# Fitting an antibody to a DUF3562 protein

The surface this antibody covers is mostly helical, a patch of hydrophobic side chains bordered by charges of both signs. It belongs to the target, a DUF3562 domain-containing protein from Mycobacteriaceae.

Target sequence: MAAKTEEQVFTEIETRLTAKFADLPPARVTTVIDGARQQFAGSPIRDFVPLLVERRAEQELARLLADDAAR

Starting antibody Fv: VH: EVQLVQSGAEVKKPGSSVKVSCKASGGSFSKHLISWVRQAPGQGLEWMGVINARYDIINYAQKFQGRVTITADESTSTAYMELSSLRSEDTAVYYCARDLPYSESFGFLYWGQGTLVTVSS VL: NFMLTQPHSVSESPGKTVTISCTRSSGDIGSNSVQWYQQRPGSAPTTVIYENNKRPSGVPDRFSGSIDSSSNSASLTISGLKTEDEADYYCQSYDDSVPDYVFGGGTKLTVL

A model of the two together, with the target as the first chain:
Amino acid sequence: MAAKTEEQVFTEIETRLTAKFADLPPARVTTVIDGARQQFAGSPIRDFVPLLVERRAEQELARLLADDAAR
Amino acid sequence: EVQLVQSGAEVKKPGSSVKVSCKASGGSFSKHLISWVRQAPGQGLEWMGVINARYDIINYAQKFQGRVTITADESTSTAYMELSSLRSEDTAVYYCARDLPYSESFGFLYWGQGTLVTVSS
Amino acid sequence: NFMLTQPHSVSESPGKTVTISCTRSSGDIGSNSVQWYQQRPGSAPTTVIYENNKRPSGVPDRFSGSIDSSSNSASLTISGLKTEDEADYYCQSYDDSVPDYVFGGGTKLTVL
């Protein structure tokens, strides 16, 4: 019985956020997630990193979607 | 509106266990950390542990390691804290608290109403 | 591995301003955000400041928070004091070296 790998966890995050932000290009969603992962790459609290990445990425994607709507 | 509603007060004998529930409403349960914090009569706040079931996050304060078990059920949006081998000094109000939304900070924005657990012979 | 130290009590008259300090014993106060909780007698805590200086919805702007690197401390400032502000106040931060949520010992505010 194996626990989820870090890669499996981030694949799940990408799937959820791509679905939630379907009005944005999937590549933009991936880019935002990768940026958040890089931001937390040095975090000493490794268990919390996936939660923090999803939160940061979701916040940024919401901002991008709102900016697109304002054009 | 986020609300955290806890189970009712309990009176327990030394050596037994207590399990307190915390039902969350008004938000996405799976995206948040739920902590348990207790307060003995006339004393300050004391963190016991934290959970997030989506990411399998479970951390306990060193003082409670081995006696506390924190679980969560995403389908009912309910967190649980079980404290075993109860002693009189475990008499306290036990709070659940939910973390800060959209934040990388570790703190609490919403608190349950508290559950009084009295341990007496 | 750090402690947060608060004064045991403070008092001030209605309409005045009070500042409650929260000093971190080791490491930089700026390493993790500071939260402030208000607890009225017989009630659950409520959050009045998060992320050093932000107010949750419904918290009046007379509550403000700040951090000071030189004294390694955080402060909660309450201006225009009201009798309803009489409560215990706790600061809190996170110790990522343990990990642990760290509370200050609490400060009883009396409004005379």
């Amino acid at each position: 019985m194996a626990a989820k790998t870090e890669e499996q966890v981030f694949t799940e995050i990408e799937t959820r956020l791509t679905a939630k932000f379907a009005d944005l290009p999937p590549a933009r969603v991936t880019t935002v997630i990768d940026g958040a992962r890089q931001q937390f790459a040095g975090s000493p609290i490794r268990d919390f990193v996936p939660l923090l990445v999803e939160r940061r990425a979701e916040q940024e994607l919401a901002r991008l979607l709102a900016d697109d709507a304002a054009r | 509106e986020v609300q955290l509603v806890q189970s009712g007060a309990e009176v327990k004998k030394p050596g037994s266990s207590v399990k307190v529930s915390c039902k969350a409403s008004g938000g996405s349960f799976s995206k948040h950390l739920i902590s348990w914090v207790r307060q003995a009569p006339g004393q300050g706040l004391e963190w016991m542990g934290v959970i997030n079931a989506r990411y399998d996050i479970i951390n306990y304060a060193q003082k409670f390691q081995g006696r506390v078990t924190i679980t969560a059920d995403e389908s009912t949006s309910t967190a649980y804290m079980e404290l075993s081998s109860l002693r009189s000094e475990d008499t306290a109000v036990y709070y659940c608290a939910r973390d800060l939304p959209y934040s990388e900070s570790f703190g609490f924005l919403y608190w349950g109403q508290g559950t009084l657990v009295t341990v007496s012979s | 591995n750090f402690m947060l130290t608060q004064p045991h009590s403070v008092s001030e008259s209605p309409g005045k301003t009070v500042t409650i300090s929260c000093t971190r014993s080791s490491g930089d106060i700026g390493s993790n955000s500071v939260q402030w909780y208000q607890q009225r007698p017989g009630s659950a805590p409520t959050t009045v400041i998060y992320e050093n200086n932000k107010r949750p919805s419904g918290v009046p702007d007379r509550f403000s928070g700040s951090i000071d690197s030189s004294s390694n401390s955080a402060s909660l400032t309450i201006s225009g004091l009201k009798t309803e502000d009489e409560a215990d106040y706790y600061c809190q931060s996170y110790d990522d070296s343990v990990p642990d949520y760290v509370f200050g010992g609490g400060t009883k505010l009396t409004v005379l």

All structures and binding outcomes here come from computation rather than experiment. Numbering runs sequentially along each chain, not by an antibody scheme. Each variant is built on, and compared with, the best design so far, called the reference.

## Variant 1

Does heavy-chain Leu33Ile/Arg54Gly/Ser103Ala weaken or strengthen association with the target?

Prediction: It weakens it greatly. In the reference, heavy-chain Leu33 rests against target Phe48 and Leu51, heavy-chain Arg54 forms a salt bridge with target Glu54, and heavy-chain Ser103 grazes target Leu52 and Arg55. The variant has no reliable pose, so its contacts are unknown. Glycine cannot keep the bridge and isoleucine branches differently from leucine; either could contribute.

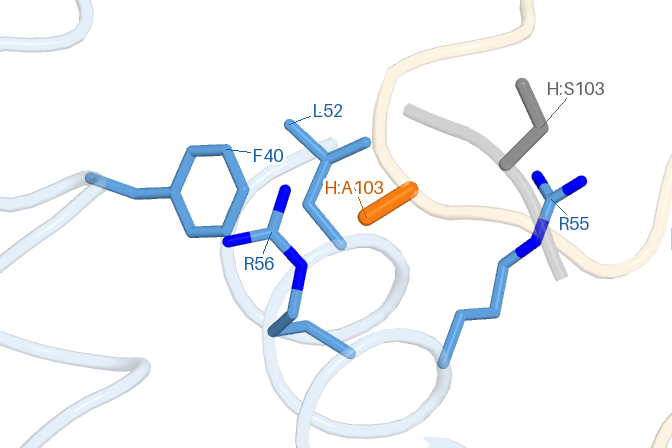
Heavy-chain Ser103Ala, with the old side chain gray, the new one orange, and target Phe40, Leu52, Arg55 and Arg56 blue. These views use one predicted model apiece and draw its polar contacts as dashes; the text counts only contacts that most of the models share.

## Variant 2

Can heavy-chain Asn59Asp/Glu104His with light-chain Tyr94Val out-bind the reference?

Prediction: No, it falls short. Heavy-chain Glu104 normally pairs with target Arg56, and light-chain Tyr94 covers target Ile45. The new pose is uncertain, but histidine lacks the negative charge and valine has less reach. Heavy-chain Asp59 might also repel nearby target Asp47.

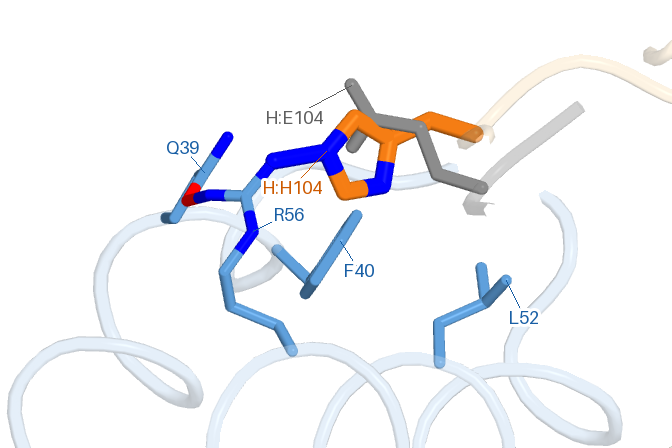
Heavy-chain Glu104His beside target Gln39, Phe40, Leu52 and Arg56.

## Variant 3

Weaker or stronger: the binder with heavy-chain Tyr55Pro and light-chain Tyr94Thr?

Prediction: Much weaker. Heavy-chain Tyr55, in the CDR-H2 loop, lies against target Val9, Ile13, Pro50 and Leu51 while hydrogen bonding to Arg16 and Glu54. Proline offers neither an aromatic surface nor a hydroxyl, and light-chain Thr94 may cover target Ile45 poorly. No dependable pose is available to check this.

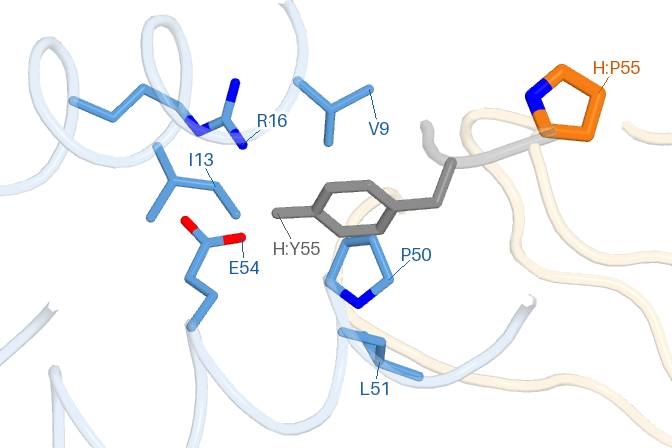
Heavy-chain Tyr55Pro overlaid on the reference pose, near target Val9, Ile13, Pro50 and Leu51.

## Variant 4

Does heavy-chain Tyr55Val/Asn59Arg/Tyr102Asp loosen or tighten binding?

Prediction: It loosens it. Valine is hydrophobic but probably too short to fill the space of heavy-chain Tyr55, and its side chain cannot hydrogen bond. Heavy-chain Asn59 and Tyr102 only brush the target, but with the new arrangement unclear, adding charges there may matter too.

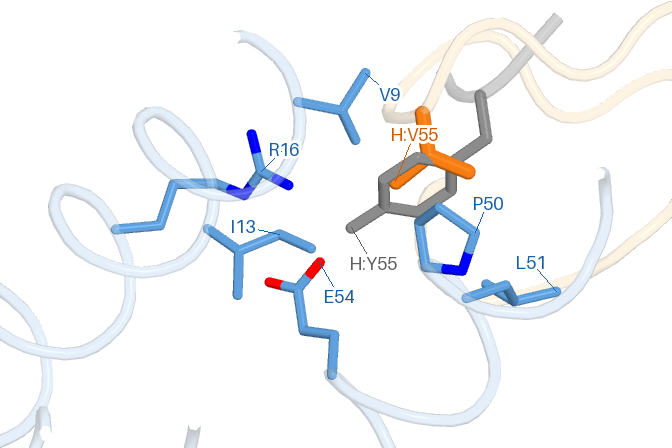
Heavy-chain Tyr55Val among target Ile13, Arg16, Leu51 and Glu54.

## Variant 5

Can heavy-chain Asp99Gly/Leu100Arg with light-chain Asp96Ile bind better than the reference?

Prediction: No, it falls far short. In the reference, target Arg55 makes a salt bridge with heavy-chain Asp99 and a backbone hydrogen bond with heavy-chain Leu100, both in CDR-H3. Removing the acid and adding a positive charge plausibly repels that arginine. Light-chain packing against target Pro44 and Ile45 may also change, though the variant cannot be placed reliably.

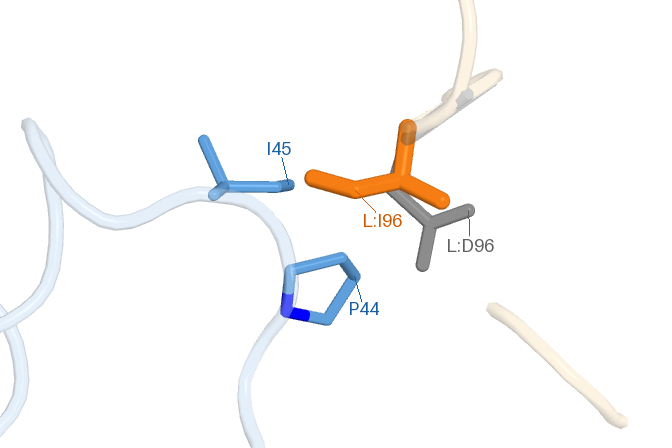
Light-chain Asp96Ile overlaid on the reference pose, beside target Pro44 and Ile45.

## Variant 6

Is binding weaker or stronger with heavy-chain Val50Gln/Tyr55Thr?

Prediction: Much weaker. Threonine gives up the tyrosine ring that spans target Ile13, Pro50 and Leu51. Glutamine puts a longer, polar group where heavy-chain Val50 skims target Phe48. Both could spoil hydrophobic packing, an inference made without a trustworthy pose.

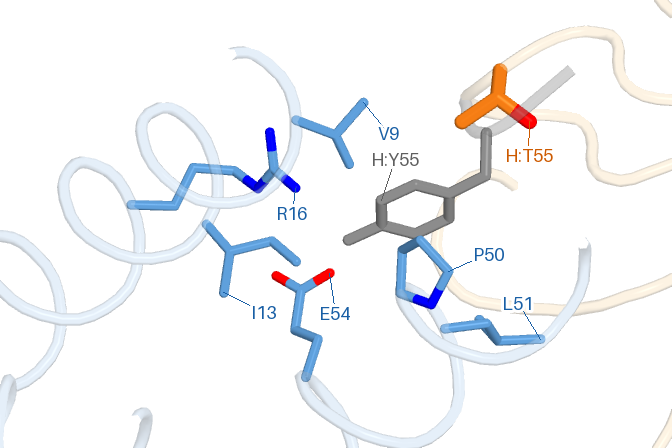
Heavy-chain Tyr55Thr overlaid on the reference pose, near target Ile13, Pro50 and Leu51.

## Variant 7

Does heavy-chain Tyr55Thr with light-chain Asp96Met weaken or strengthen the association?

Prediction: It weakens it sharply. The same threonine now accompanies a replacement beside target Pro44 and Ile45, and the geometry is again unresolved. Losing heavy-chain Tyr55 is the common thread in variants 3, 4, 6 and 7, which suggests that it matters, although none isolates it.

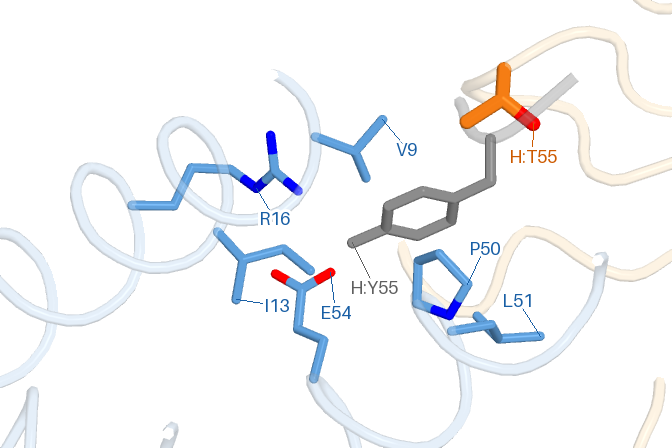
Heavy-chain Tyr55Thr overlaid on the reference pose, with target Val9, Arg16 and Glu54.

## Variant 8

Can heavy-chain Asn52His/Ile57Lys/Tyr102Phe out-bind the reference?

Prediction: No, it trails by a wide margin. Heavy-chain Ile57 nestles against target Asp47, Phe48 and Leu51. Lysine might reach the aspartate but would bring charge onto a hydrophobic patch, while heavy-chain His52 could crowd target Leu51. With no convincing pose, these remain possibilities.

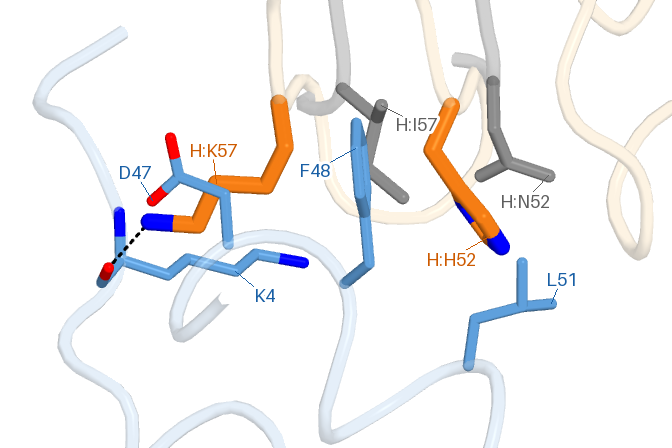
Heavy-chain Asn52His/Ile57Lys with target Lys4, Asp47, Phe48 and Leu51.

## Variant 9

Weaker or stronger: the binder with heavy-chain His32Asp/Arg54Glu/Asp99Trp?

Prediction: Far weaker. Heavy-chain Arg54 and Asp99 form salt bridges with target Glu54 and Arg55, respectively, and neither replacement can preserve those pairings. The new contacts are uncertain, but an acid replacing heavy-chain His32, on the fringe of target Arg55, apparently does not compensate.

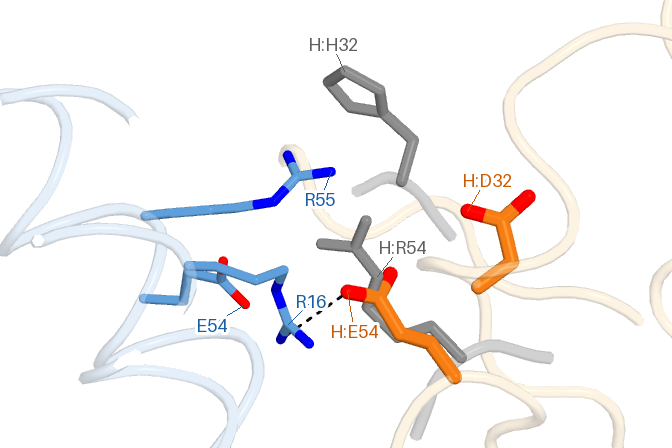
Heavy-chain His32Asp/Arg54Glu near target Arg16, Glu54 and Arg55.

## Variant 10

Does heavy-chain Leu33Asp/Arg54Asp weaken or strengthen the hold on the target?

Prediction: It weakens it greatly. Heavy-chain Asp33 would face target Phe48 and Leu51, where burying a charge is likely costly. Heavy-chain Asp54 could attract target Arg16 but repel target Glu54. No clear binding arrangement emerges.

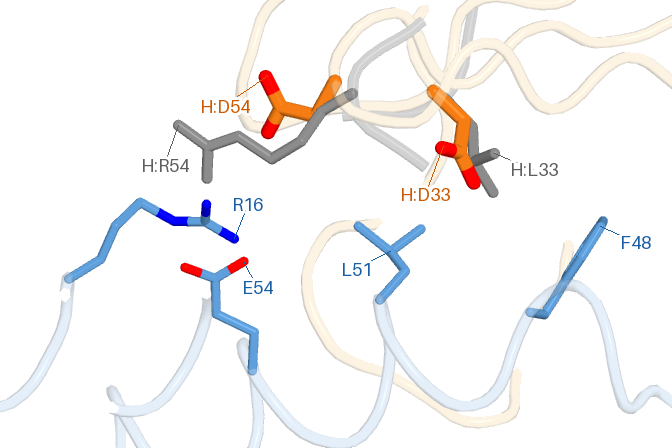
Heavy-chain Leu33Asp/Arg54Asp overlaid on the reference pose, with target Arg16, Phe48, Leu51 and Glu54.

## Variant 11

Can heavy-chain Leu100Asp/Ser105Thr with light-chain Tyr94Phe out-bind the reference?

Prediction: No, it roughly ties. Light-chain Phe94 covers target Ile45 as tyrosine does, suggesting that this contact needs no hydroxyl. Heavy-chain Asp100 loses the backbone hydrogen bond to target Arg55 and merely grazes it, despite their opposite charges. Heavy-chain position 105 makes no lasting contact either way. The starting design remains the reference.

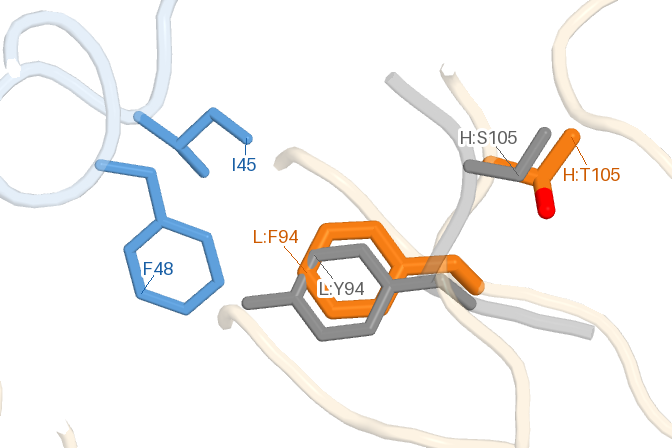
Light-chain Tyr94Phe and heavy-chain Ser105Thr with target Ile45 and Phe48.

## Variant 12

Is the binder weaker or stronger with heavy-chain Arg54Tyr/Ile57Leu/Tyr102Phe?

Prediction: Weaker. Heavy-chain Tyr54 removes a positive charge near target Arg16 but forfeits the salt bridge to target Glu54. Heavy-chain Leu57 may fit target Phe48 and Leu51 differently from isoleucine. The pose is too doubtful to separate these effects.

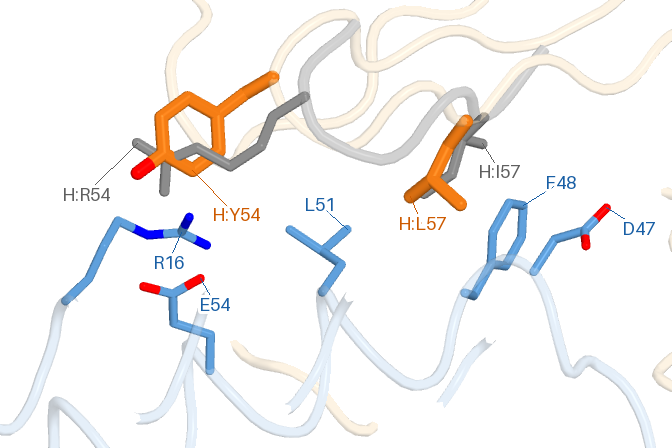
Heavy-chain Arg54Tyr/Ile57Leu with target Arg16, Phe48, Leu51 and Glu54.

## Variant 13

Does heavy-chain Ile58Leu with light-chain Tyr94Phe weaken or strengthen the association?

Prediction: It strengthens it, and both replacements enter the reference. The light-chain ring still meets target Ile45, and heavy-chain position 58 has no persistent contact before or after. Elsewhere, heavy-chain Glu104 gains packing against target Leu52, while heavy-chain Tyr55 loses it with target Val9. The loops may settle differently, but the contacts do not clearly explain the gain.

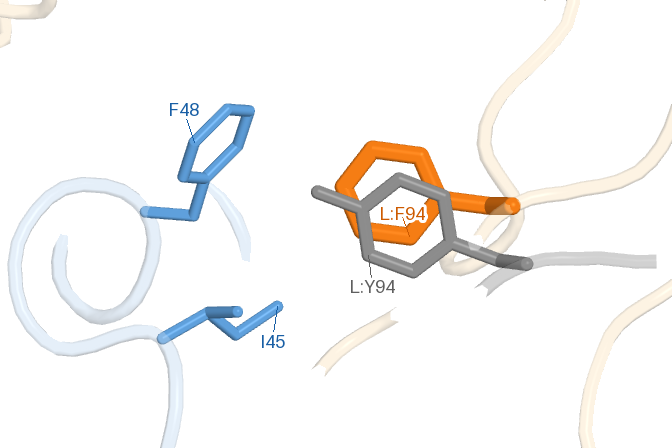
Light-chain Tyr94Phe beside target Ile45 and Phe48.

## Variant 14

Can heavy-chain Lys31Arg/Asn52Ser/Leu100Asn out-bind this reference?

Prediction: Yes, by a wide margin, and all three replacements carry forward. Heavy-chain Arg31 keeps lysine's salt bridge to target Glu58 and still lies near target Lys20. Heavy-chain Asn100 makes a backbone hydrogen bond to target Arg55, which the leucine in variant 13 only skims. Heavy-chain Ser52, like its predecessor, has no stable contact.

Elsewhere, heavy-chain Val50 settles against target Phe48, and heavy-chain Ala53 and Asn59 gain hydrogen bonds to target Lys4 and Asp47, respectively. Heavy-chain Arg54 loses its bridge to target Glu54, so that pairing appears dispensable. The smaller serine may let CDR-H2 sit closer, but the credit belongs to the set.

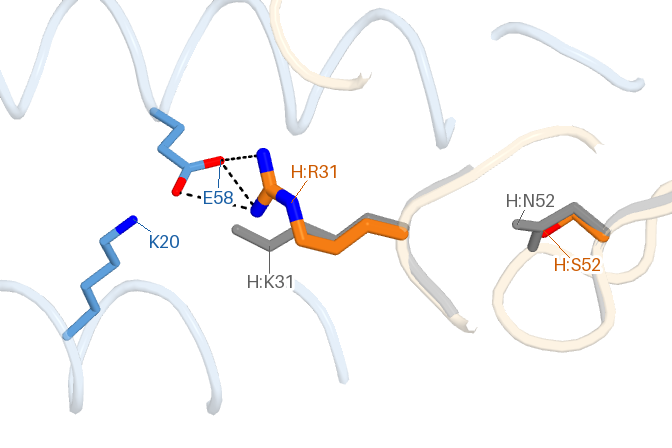
Heavy-chain Lys31Arg/Asn52Ser with target Lys20 and Glu58.

## Variant 15

Weaker or stronger: the binder with heavy-chain Arg54Glu/Glu104Gln and light-chain Asp96Tyr?

Prediction: Much weaker, so the reference stands. Heavy-chain Glu54 turns repulsion from target Arg16 into a salt bridge, but approaches the like-charged target Glu12 and loses a backbone hydrogen bond to target Lys4. Heavy-chain Gln104 gives up the bridge to target Arg56, while light-chain Tyr96 keeps contact with target Ile45.

Heavy-chain Arg31 gains a bridge to target Glu54 but loses its backbone bond to target Arg55, and heavy-chain Val50 no longer presses on target Phe48. The losses seem to outweigh the new charge pairs.

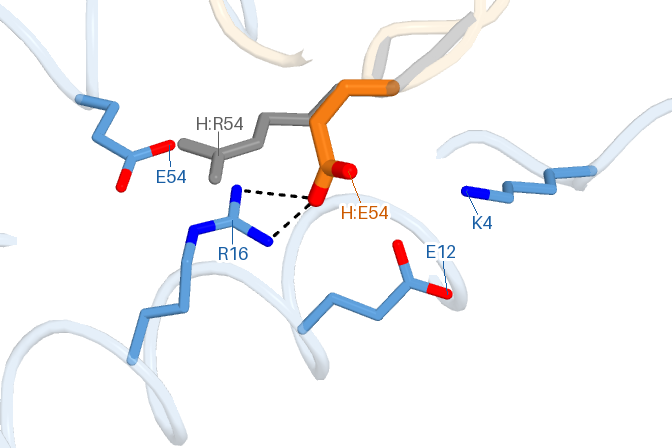
Heavy-chain Arg54Glu among target Lys4, Glu12, Arg16 and Glu54.

## What the target wants from a binder

The best design is variant 14, predicted to bind far better than the start. It carries heavy-chain Lys31Arg/Asn52Ser/Ile58Leu/Leu100Asn and light-chain Tyr94Phe.

Final sequence: VH: EVQLVQSGAEVKKPGSSVKVSCKASGGSFSRHLISWVRQAPGQGLEWMGVISARYDILNYAQKFQGRVTITADESTSTAYMELSSLRSEDTAVYYCARDNPYSESFGFLYWGQGTLVTVSS VL: NFMLTQPHSVSESPGKTVTISCTRSSGDIGSNSVQWYQQRPGSAPTTVIYENNKRPSGVPDRFSGSIDSSSNSASLTISGLKTEDEADYYCQSFDDSVPDYVFGGGTKLTVL

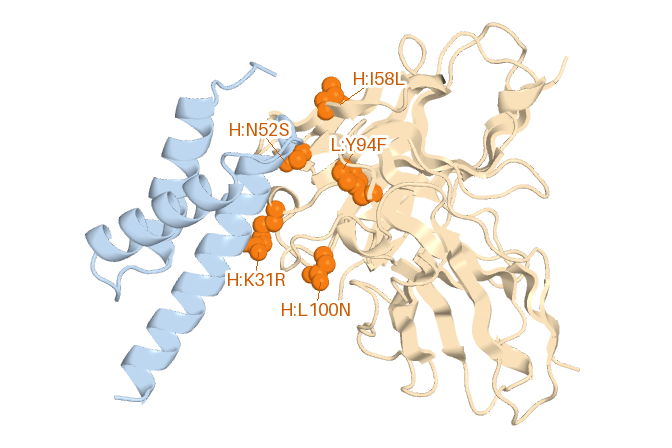
The final complex, with the target pale blue, the binder pale orange and side chains that differ from the start as orange spheres.

The predictions favor hydrophobic cover for target Ile45, Phe48, Leu51 and Leu52, supplied by heavy-chain Leu33, Val50, Ile57 and Phe106 and light-chain Phe94. They also favor heavy-chain Tyr55, which lies across target Ile13, Pro50 and Leu51 and hydrogen bonds to target Glu54.

Around that patch, they favor complementary charges: heavy-chain Arg31, Asp99 and Glu104 opposite target Glu58, Arg55 and Arg56, respectively. Hydrogen bonds from CDR-H2 to target Lys4 and Asp47, and backbone bonds between CDR-H3 and target Arg55, complete the modelled fit.

Because replacements come in groups, advice on single positions is inferred. The predictions argue against shrinking heavy-chain Tyr55, placing charge at heavy-chain positions 33 or 57, removing the CDR-H3 acids, or replacing heavy-chain Arg54 merely because it lies near another positive charge.